# An antibody Fv against a helical phage protein

A leucine closes the target sequence, a greasy side chain on a short, polar tail. The target is a phage protein, and the binder is an antibody Fv.

Target: MKSIEEYYAIARVLFLEAHPEIKTGIAQLTDADAAKLGMTLSQLQDMQTDRAYAAFTREKKLDGMLFAIQLAEPDKAVAAEAIEAYLRQHATALGMTWEEFCIKNEL

Starting design: VH: EVQLVESGGGLVQPGGSLRLSCSASGFTFSNNSMHWVRQVPGKGLVWISFTSSSGSTTAYADSVRGRFIISRDNAKNTLYLEMNNLRGEDTAVYYCARLESGRTDWGQGTLVTVSS VL: DIQLTQSPDSLAVSLGERATINCKSSQSLLQEKFKLNILNWYQQRPGQPPRLLIHWASYRASGVPDRFSGSGFGTDFTLTITSLQAEDVAIYYCQQFKRFPMTFGQGTKLEIK

Predicted complex (target, then binder):
Amino acid sequence: MKSIEEYYAIARVLFLEAHPEIKTGIAQLTDADAAKLGMTLSQLQDMQTDRAYAAFTREKKLDGMLFAIQLAEPDKAVAAEAIEAYLRQHATALGMTWEEFCIKNEL
Amino acid sequence: EVQLVESGGGLVQPGGSLRLSCSASGFTFSNNSMHWVRQVPGKGLVWISFTSSSGSTTAYADSVRGRFIISRDNAKNTLYLEMNNLRGEDTAVYYCARLESGRTDWGQGTLVTVSS
Amino acid sequence: DIQLTQSPDSLAVSLGERATINCKSSQSLLQEKFKLNILNWYQQRPGQPPRLLIHWASYRASGVPDRFSGSGFGTDFTLTITSLQAEDVAIYYCQQFKRFPMTFGQGTKLEIK
Repeated sequence: MKSIEEYYAIARVLFLEAHPEIKTGIAQLTDADAAKLGMTLSQLQDMQTDRAYAAFTREKKLDGMLFAIQLAEPDKAVAAEAIEAYLRQHATALGMTWEEFCIKNEL
Repeated sequence: EVQLVESGGGLVQPGGSLRLSCSASGFTFSNNSMHWVRQVPGKGLVWISFTSSSGSTTAYADSVRGRFIISRDNAKNTLYLEMNNLRGEDTAVYYCARLESGRTDWGQGTLVTVSS
Repeated sequence: DIQLTQSPDSLAVSLGERATINCKSSQSLLQEKFKLNILNWYQQRPGQPPRLLIHWASYRASGVPDRFSGSGFGTDFTLTITSLQAEDVAIYYCQQFKRFPMTFGQGTKLEIK
């Protein structure tokens, strides 16, 4: 099982591969574009990738990290463990027991 | 190792009453919702009842509502099913279960036979 | 109440072959916030309690061989068993827990041909 950060790193790449128009737009950014914003080209490309991913998941009403696990983990048993771990962290952040969280969210 | 052990099944006449118990070990019983599920021999699984970890919330299948009472004693790690006004259609193996997404634990079941 | 209808009621499949079992729900089982389908698959061998195979429609439970897989969305779900083995002779049930009362399909008996 990978960390949330590792899953997101993989999911970013897969997301761009699945959206060639977005991938092309990011590849067309230049050093001059980045300099106007006070950043390196790599920083601008990362920022635009993160923004595109967030916009996509927001439009589809998806939880961005849960979607990252679903996209990045091909082993469904490992994916299930990672999703449960993420959701338990989500319950803890809301001050809920796991049972309360599952009941409230119909899980 | 999680273990759920049902007891209290047996032969009872129509209109009679019976109380099932389920002894739990190997997990924190007081943190878990619990269920009863029954199965008529040779037939499918039928959910009967649920109680939340505290016992404050319960739910029942329509076929048993008003006749069966689910309860729990968290100090004794025990789940109960009080069955009243029993009918022939209540003849089944009764399973105690923890039904959680991603993992379930079931007892071996206890047979209740309602026959005159 | 949410009704689950399985098909077929029984099937016979040769060892090493593929078995497919369908489950249809009278209402959508999709949890909209997380896009998870709230459906389980169970295996019940003769004389044993049920065993969880698949949860959230497509996620294998711990210790379940990868020859078991689930798919589907909303109201239509499928359990697939590849490379069928003798130990897979059992009755298979789908079950929803999105809404009370929780309900099971009527079961599908799998036999070796």

Structures and outcomes here all come from computation, and no affinity is measured. The prefixes H: and L: mark the binder's heavy and light chains, and unprefixed residues are the target's. Numbering runs sequentially along each chain, rather than by an antibody convention. Each round modifies, and is compared with, the best design so far.

## CDR-L1 and the heavy-chain loops

Round 1. The starting design has no reliable placement, and so no contacts to inspect. What does H:S52T/L:F34Y do?

Prediction: The pair is computed to be highly favorable and is carried forward. H:T52 rests against E99, while L:Y34 nestles among D63, L66, L87, H90, F101 and L107 and hydrogen-bonds to H90. Tyrosine plausibly suits this greasy pocket with its polar edge, though either substitution could drive the gain.

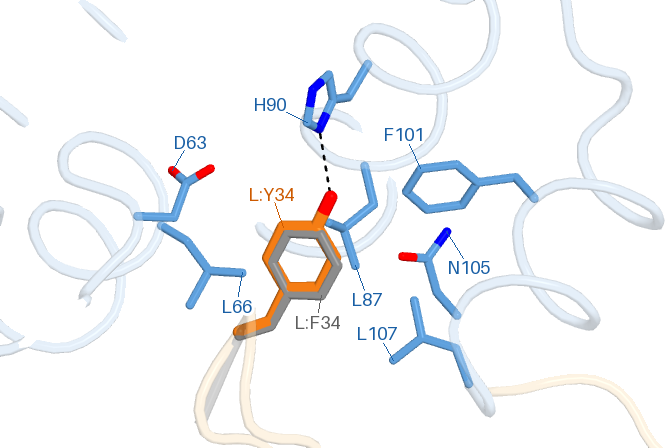
L:F34Y among D63, L66, L87, H90, F101 and L107, with the old side chain gray, the new one orange and target residues blue. Throughout, dashed lines are the polar contacts of just the one model drawn; the discussion ignores those that don't recur across predictions.

Round 2. L:Q31 hydrogen-bonds to the N105 backbone, and both it and L:I38 lie against L107. How does L:Q31N/L:I38L fare?

Prediction: This variant is expected to be a much weaker binder. It has no dependable pose. A shorter amide and a differently branched neighbor may together spoil the fit around the tail.

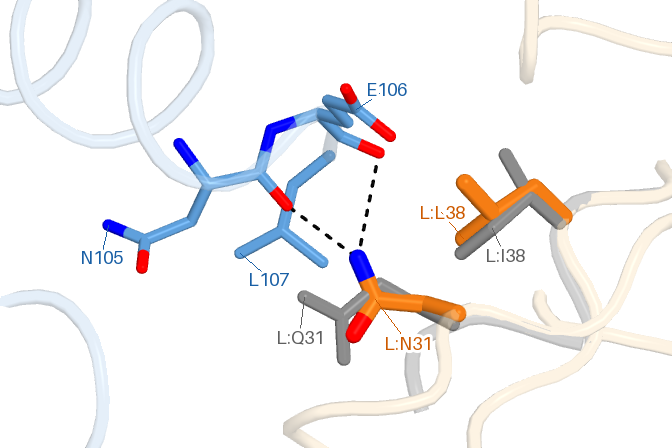
L:Q31N/L:I38L beside N105, E106 and L107.

Round 3. H:S33 hydrogen-bonds to E99, and L:L36 grazes L66, Q70, L87 and L107. What follows from H:S33N/L:L36I?

Prediction: The pair is predicted to be very harmful. The model can no longer place the binder with confidence, and either reshaped side chain could be responsible.

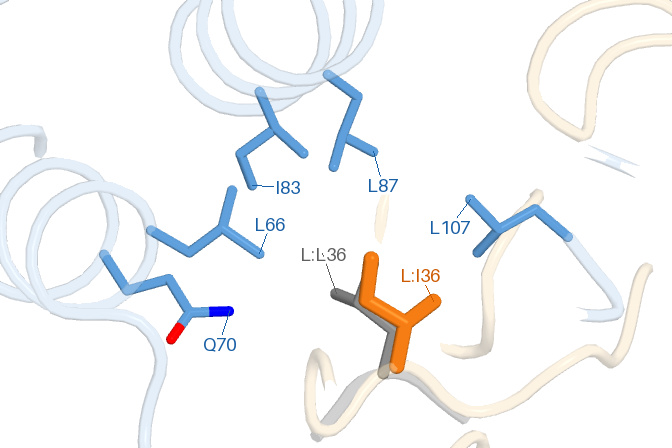
L:L36I near L66, Q70, I83, L87 and L107.

Round 4. What about H:S33H alone, replacing the same partner of E99?

Prediction: A sharp drop in affinity is expected, with no trustworthy pose. Histidine can donate hydrogen bonds, but like asparagine it is larger than serine, suggesting that space here is tight.

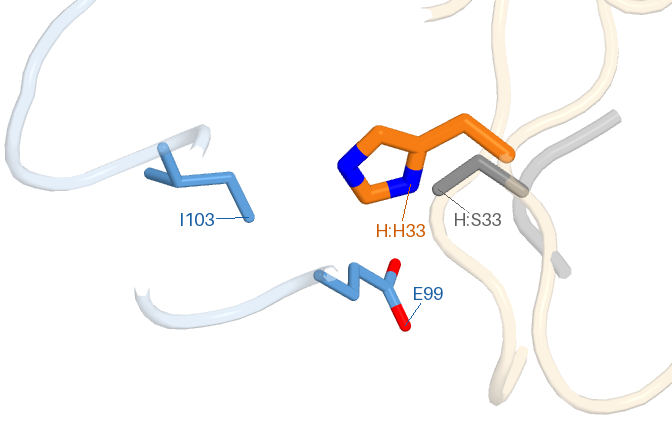
H:S33H near E99 and I103.

Round 5. What happens when L:L36S replaces the leucine that skims L66, Q70, L87 and L107?

Prediction: The substitution is computed to be highly unfavorable, and the placement becomes uncertain. Leucine's light contacts hardly explain this, but its nonpolar bulk and shape may support the loop carrying L:Y34.

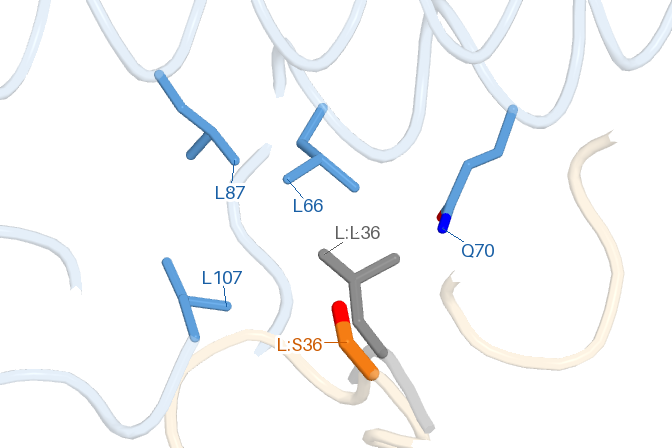
L:L36S laid onto the earlier design's pose, near L66, Q70, L87 and L107.

## CDR-H3, CDR-L2 and their neighbors

Round 6. Neither H:G102 nor L:A61 has a steady target contact. What does H:G102M/L:A61M do?

Prediction: The pair is expected to enhance affinity greatly and joins the best design so far. H:M102 lies along A80, E81 and E84, while L:M61 only brushes A77 and A80. H:S101 gains a hydrogen bond to E84, H:E100 leaves that like charge and meets W98, and L:W56 reaches A80, although L:R60 loses its salt bridge to D75. Better coverage of this helix probably contributes.

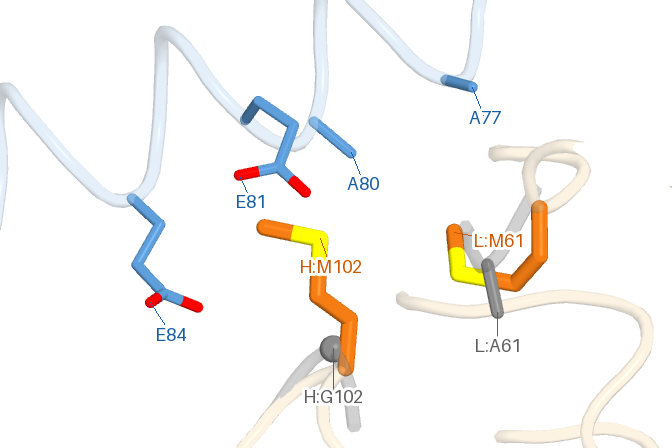
H:G102M/L:A61M beside A77, A80, E81 and E84.

Round 7. L:S58 makes glancing contact with K76. What is the effect of L:S58T?

Prediction: It is predicted to be neutral and is not kept. Threonine touches K76 just as lightly, so its extra methyl apparently finds little to do.

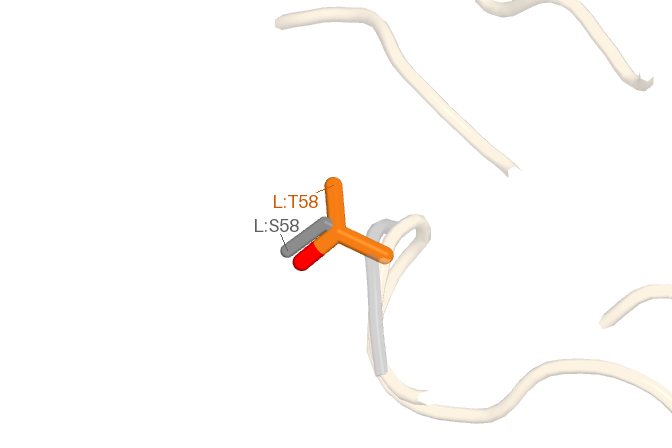
Close-up of L:S58T.

Round 8. L:Y59 hydrogen-bonds to Q70 and covers K76, A79, A80 and I83, while L:F100 grazes I103. How does L:Y59R/L:F100W compare?

Prediction: The pair is predicted to be severely deleterious. No convincing pose remains. Arginine may be a poor replacement for a ring on a largely nonpolar patch beside a lysine, but the bulkier tryptophan could also interfere.

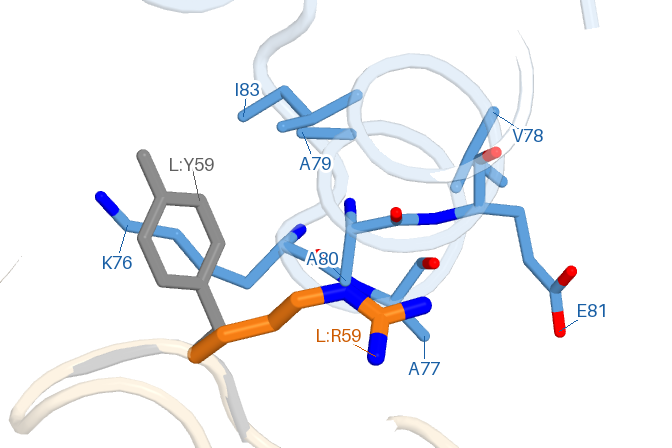
L:Y59R laid onto the earlier design's pose, near K76, A79, A80 and I83.

Round 9. H:N32 just reaches E99, and H:M102 covers A80, E81 and E84. What comes of H:N32Y/H:M102G?

Prediction: A much weaker binder is expected. H:Y32 finds no stable partner, H:G102 only grazes E84, the H:S101 hydrogen bond disappears, and H:E100 again approaches E84. This partly reverses round 6, implicating the lost methionine without isolating it.

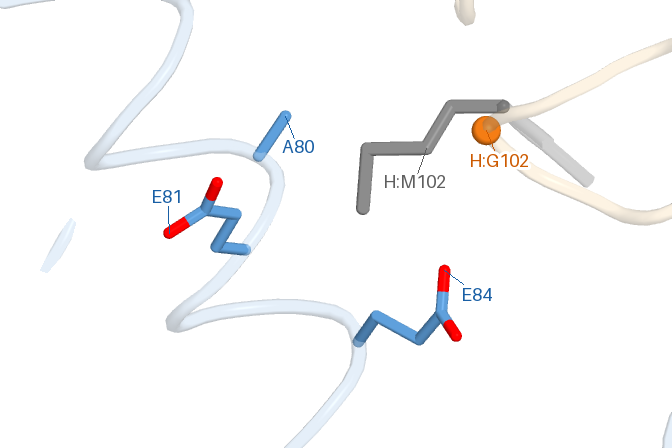
H:M102G beside A80, E81 and E84.

## The light chain along the helix and tail

Round 10. L:R60 forms a backbone-to-backbone hydrogen bond with A77, and L:R99 a salt bridge with E106. What does L:R60Y/L:R99E do?

Prediction: The pair is computed to be strongly unfavorable. L:Y60 leans on K76 without the A77 bond, L:E99 disengages, and L:W56 slips off A80 and E84. Repulsion from E106 is a likely factor, alongside the disturbed CDR-L2.

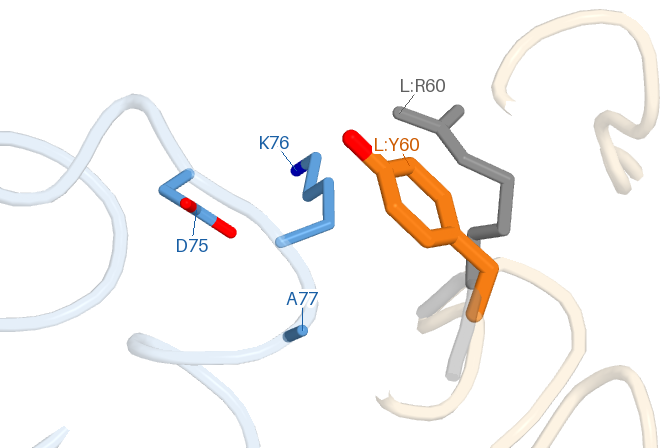
L:R60Y near D75, K76 and A77.

Round 11. L:I38 touches L107, and L:K98 lies against E106 in a salt bridge. What is the result of L:I38L/L:K98R?

Prediction: It is expected to reduce affinity sharply. The L107 contact and the salt bridge survive, but L:Y34 loses H90 and L:R60 loses its A77 bond. These conservative swaps seem to shift the wider interface.

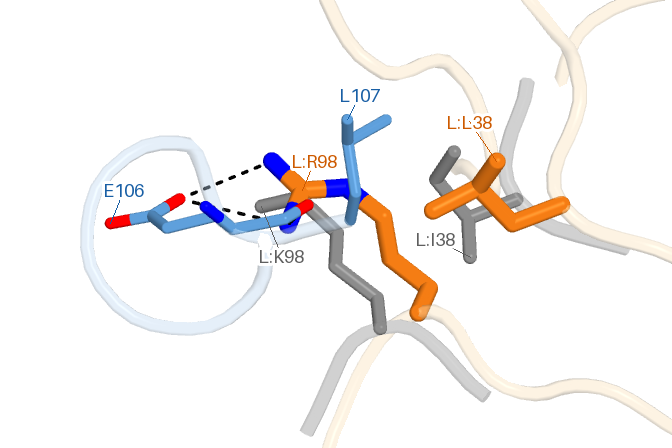
L:I38L/L:K98R beside E106 and L107.

Round 12. H:S101 hydrogen-bonds to E84, and L:Q31 to the N105 backbone while touching L107. How does H:S101N/L:Q31N fare?

Prediction: The pair is predicted to be harmful. H:N101 merely brushes E84, W98, C102 and L107. L:N31 bonds to the backbone of both N105 and E106, but L:K98 loses its salt bridge and L:R99 its packing against E106. The new bond apparently cannot offset those losses.

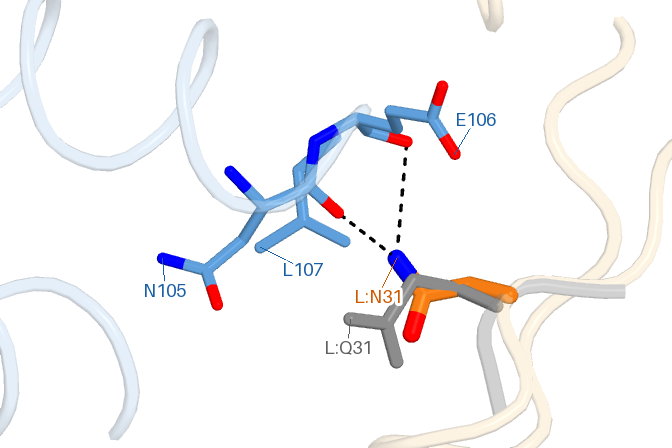
L:Q31N beside N105, E106 and L107.

Round 13. L:W56 spans A80, I83, E84 and L87. What happens with L:W56M?

Prediction: A far weaker binder is expected, with no reliable placement. Methionine is also hydrophobic, so the indole's broad, rigid face is probably what suits this helix.

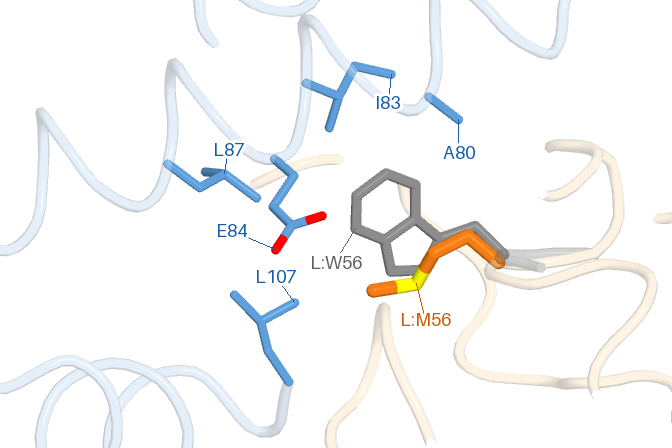
L:W56M near A80, I83, E84, L87 and L107.

Round 14. L:R60 meets A77 backbone to backbone. What does L:R60G do?

Prediction: It is predicted to be beneficial and is carried forward. The A77 bond persists, as it needs no side chain. Glycine may ease the loop's geometry, but the contacts do not explain the gain: H:E100 even loses a salt bridge to R88, and H:R103 approaches that like charge.

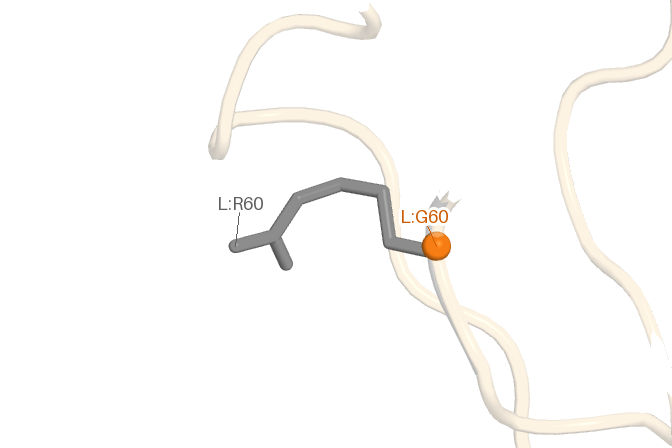
Close-up of L:R60G.

## Across the heavy and light loops

Round 15. Neither H:T28 nor L:M102 consistently touches the target. What is the effect of H:T28S/L:M102R?

Prediction: The pair is predicted to be harmless, and the best design so far stands. Both new residues also lack steady contacts, which probably explains the tolerance.

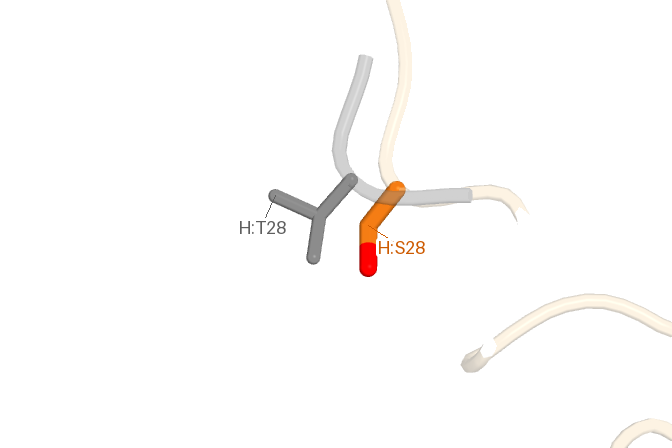
Close-up of H:T28S.

Round 16. L:F97 rests on L107, while L:M102 has no regular partner. How does L:F97Y/L:M102R compare?

Prediction: Affinity is expected to stay about the same, and neither substitution is kept. L:Y97 preserves the L107 contact, presumably through the same ring, and L:R102 remains unengaged.

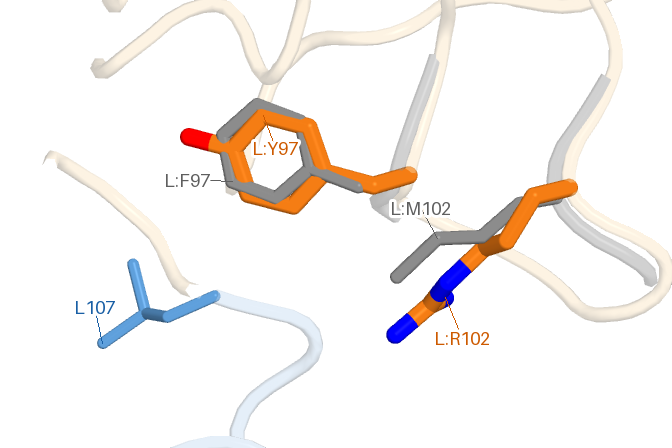
L:F97Y/L:M102R, with L107 drawn.

Round 17. H:N32 now has no steady contact, and L:S58 skims K76. What follows from H:N32D/L:S58R?

Prediction: The pair is computed to be unfavorable. H:D32 grazes E99 and L:R58 grazes K76, so each meets a like charge. Repulsion may outweigh a new hydrogen bond from H:E100 to W98.

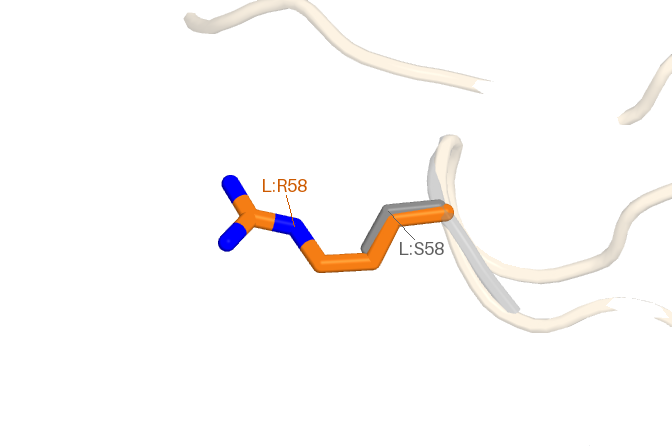
Close-up of L:S58R.

Round 18. H:M102 covers A80, E81 and E84, and L:Y34 sits in its pocket, bonded to H90. What does H:M102G/L:Y34F do?

Prediction: The pair is predicted to be highly deleterious. H:G102 loses contact, L:F34 stays in the pocket but loses H90, and L:L36 no longer packs against L66. Both the hydroxyl and the methionine may matter, but their shares cannot be separated.

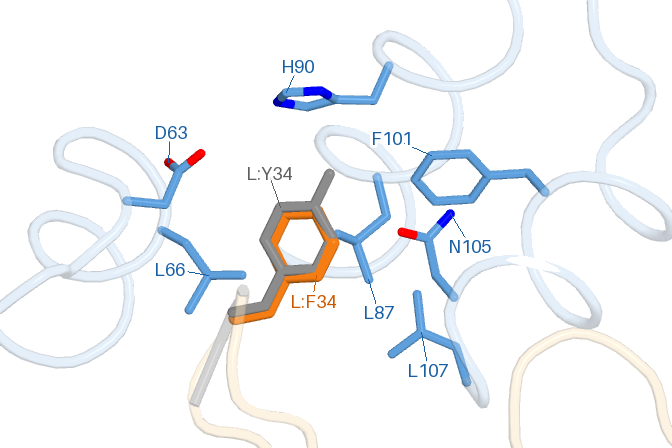
L:Y34F among D63, L66, L87, H90, F101 and L107.

## What the target asks of a binder

The best design overall comes from round 14 and carries H:S52T/H:G102M/L:F34Y/L:R60G/L:A61M. It has a confidently modelled interface and is expected to be a much stronger binder than the start.

Final design: VH: EVQLVESGGGLVQPGGSLRLSCSASGFTFSNNSMHWVRQVPGKGLVWISFTTSSGSTTAYADSVRGRFIISRDNAKNTLYLEMNNLRGEDTAVYYCARLESMRTDWGQGTLVTVSS VL: DIQLTQSPDSLAVSLGERATINCKSSQSLLQEKYKLNILNWYQQRPGQPPRLLIHWASYGMSGVPDRFSGSGFGTDFTLTITSLQAEDVAIYYCQQFKRFPMTFGQGTKLEIK

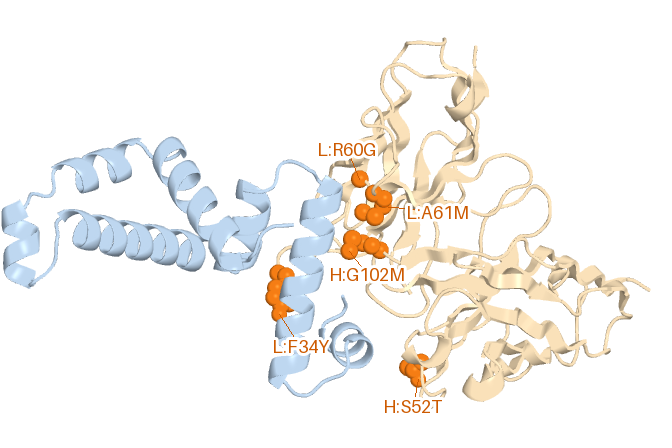
The final complex, with the target pale blue, the binder pale orange and side chains that differ from the start as orange spheres.

The predictions favor aromatic rings on the target's nonpolar surfaces: L:Y34 in the pocket beside H90, L:W56 over I83 and L87, and L:Y59 by Q70 and A79. Leucine at L:36 and methionine at H:102 extend that coverage, while glycine suits the backbone contact from L:60 to A77.

For the acidic residues, they favor small hydroxyl side chains and positive charges. H:S33, H:T52 and H:S53 meet E99, H:S101 and H:R103 meet E84, and L:K98 and L:R99 pair with E106. Along the tail, L:Q31 holds the N105 backbone, while L:I38 and a ring at L:97 cover L107.

The predictions disfavor enlarging H:S33, shrinking L:L36 and replacing the L:W56 ring. With less certainty, because the substitutions come in pairs, they also argue against reshaping the side chains around the tail, stripping H:M102, or placing like charges beside E99, E106 or K76.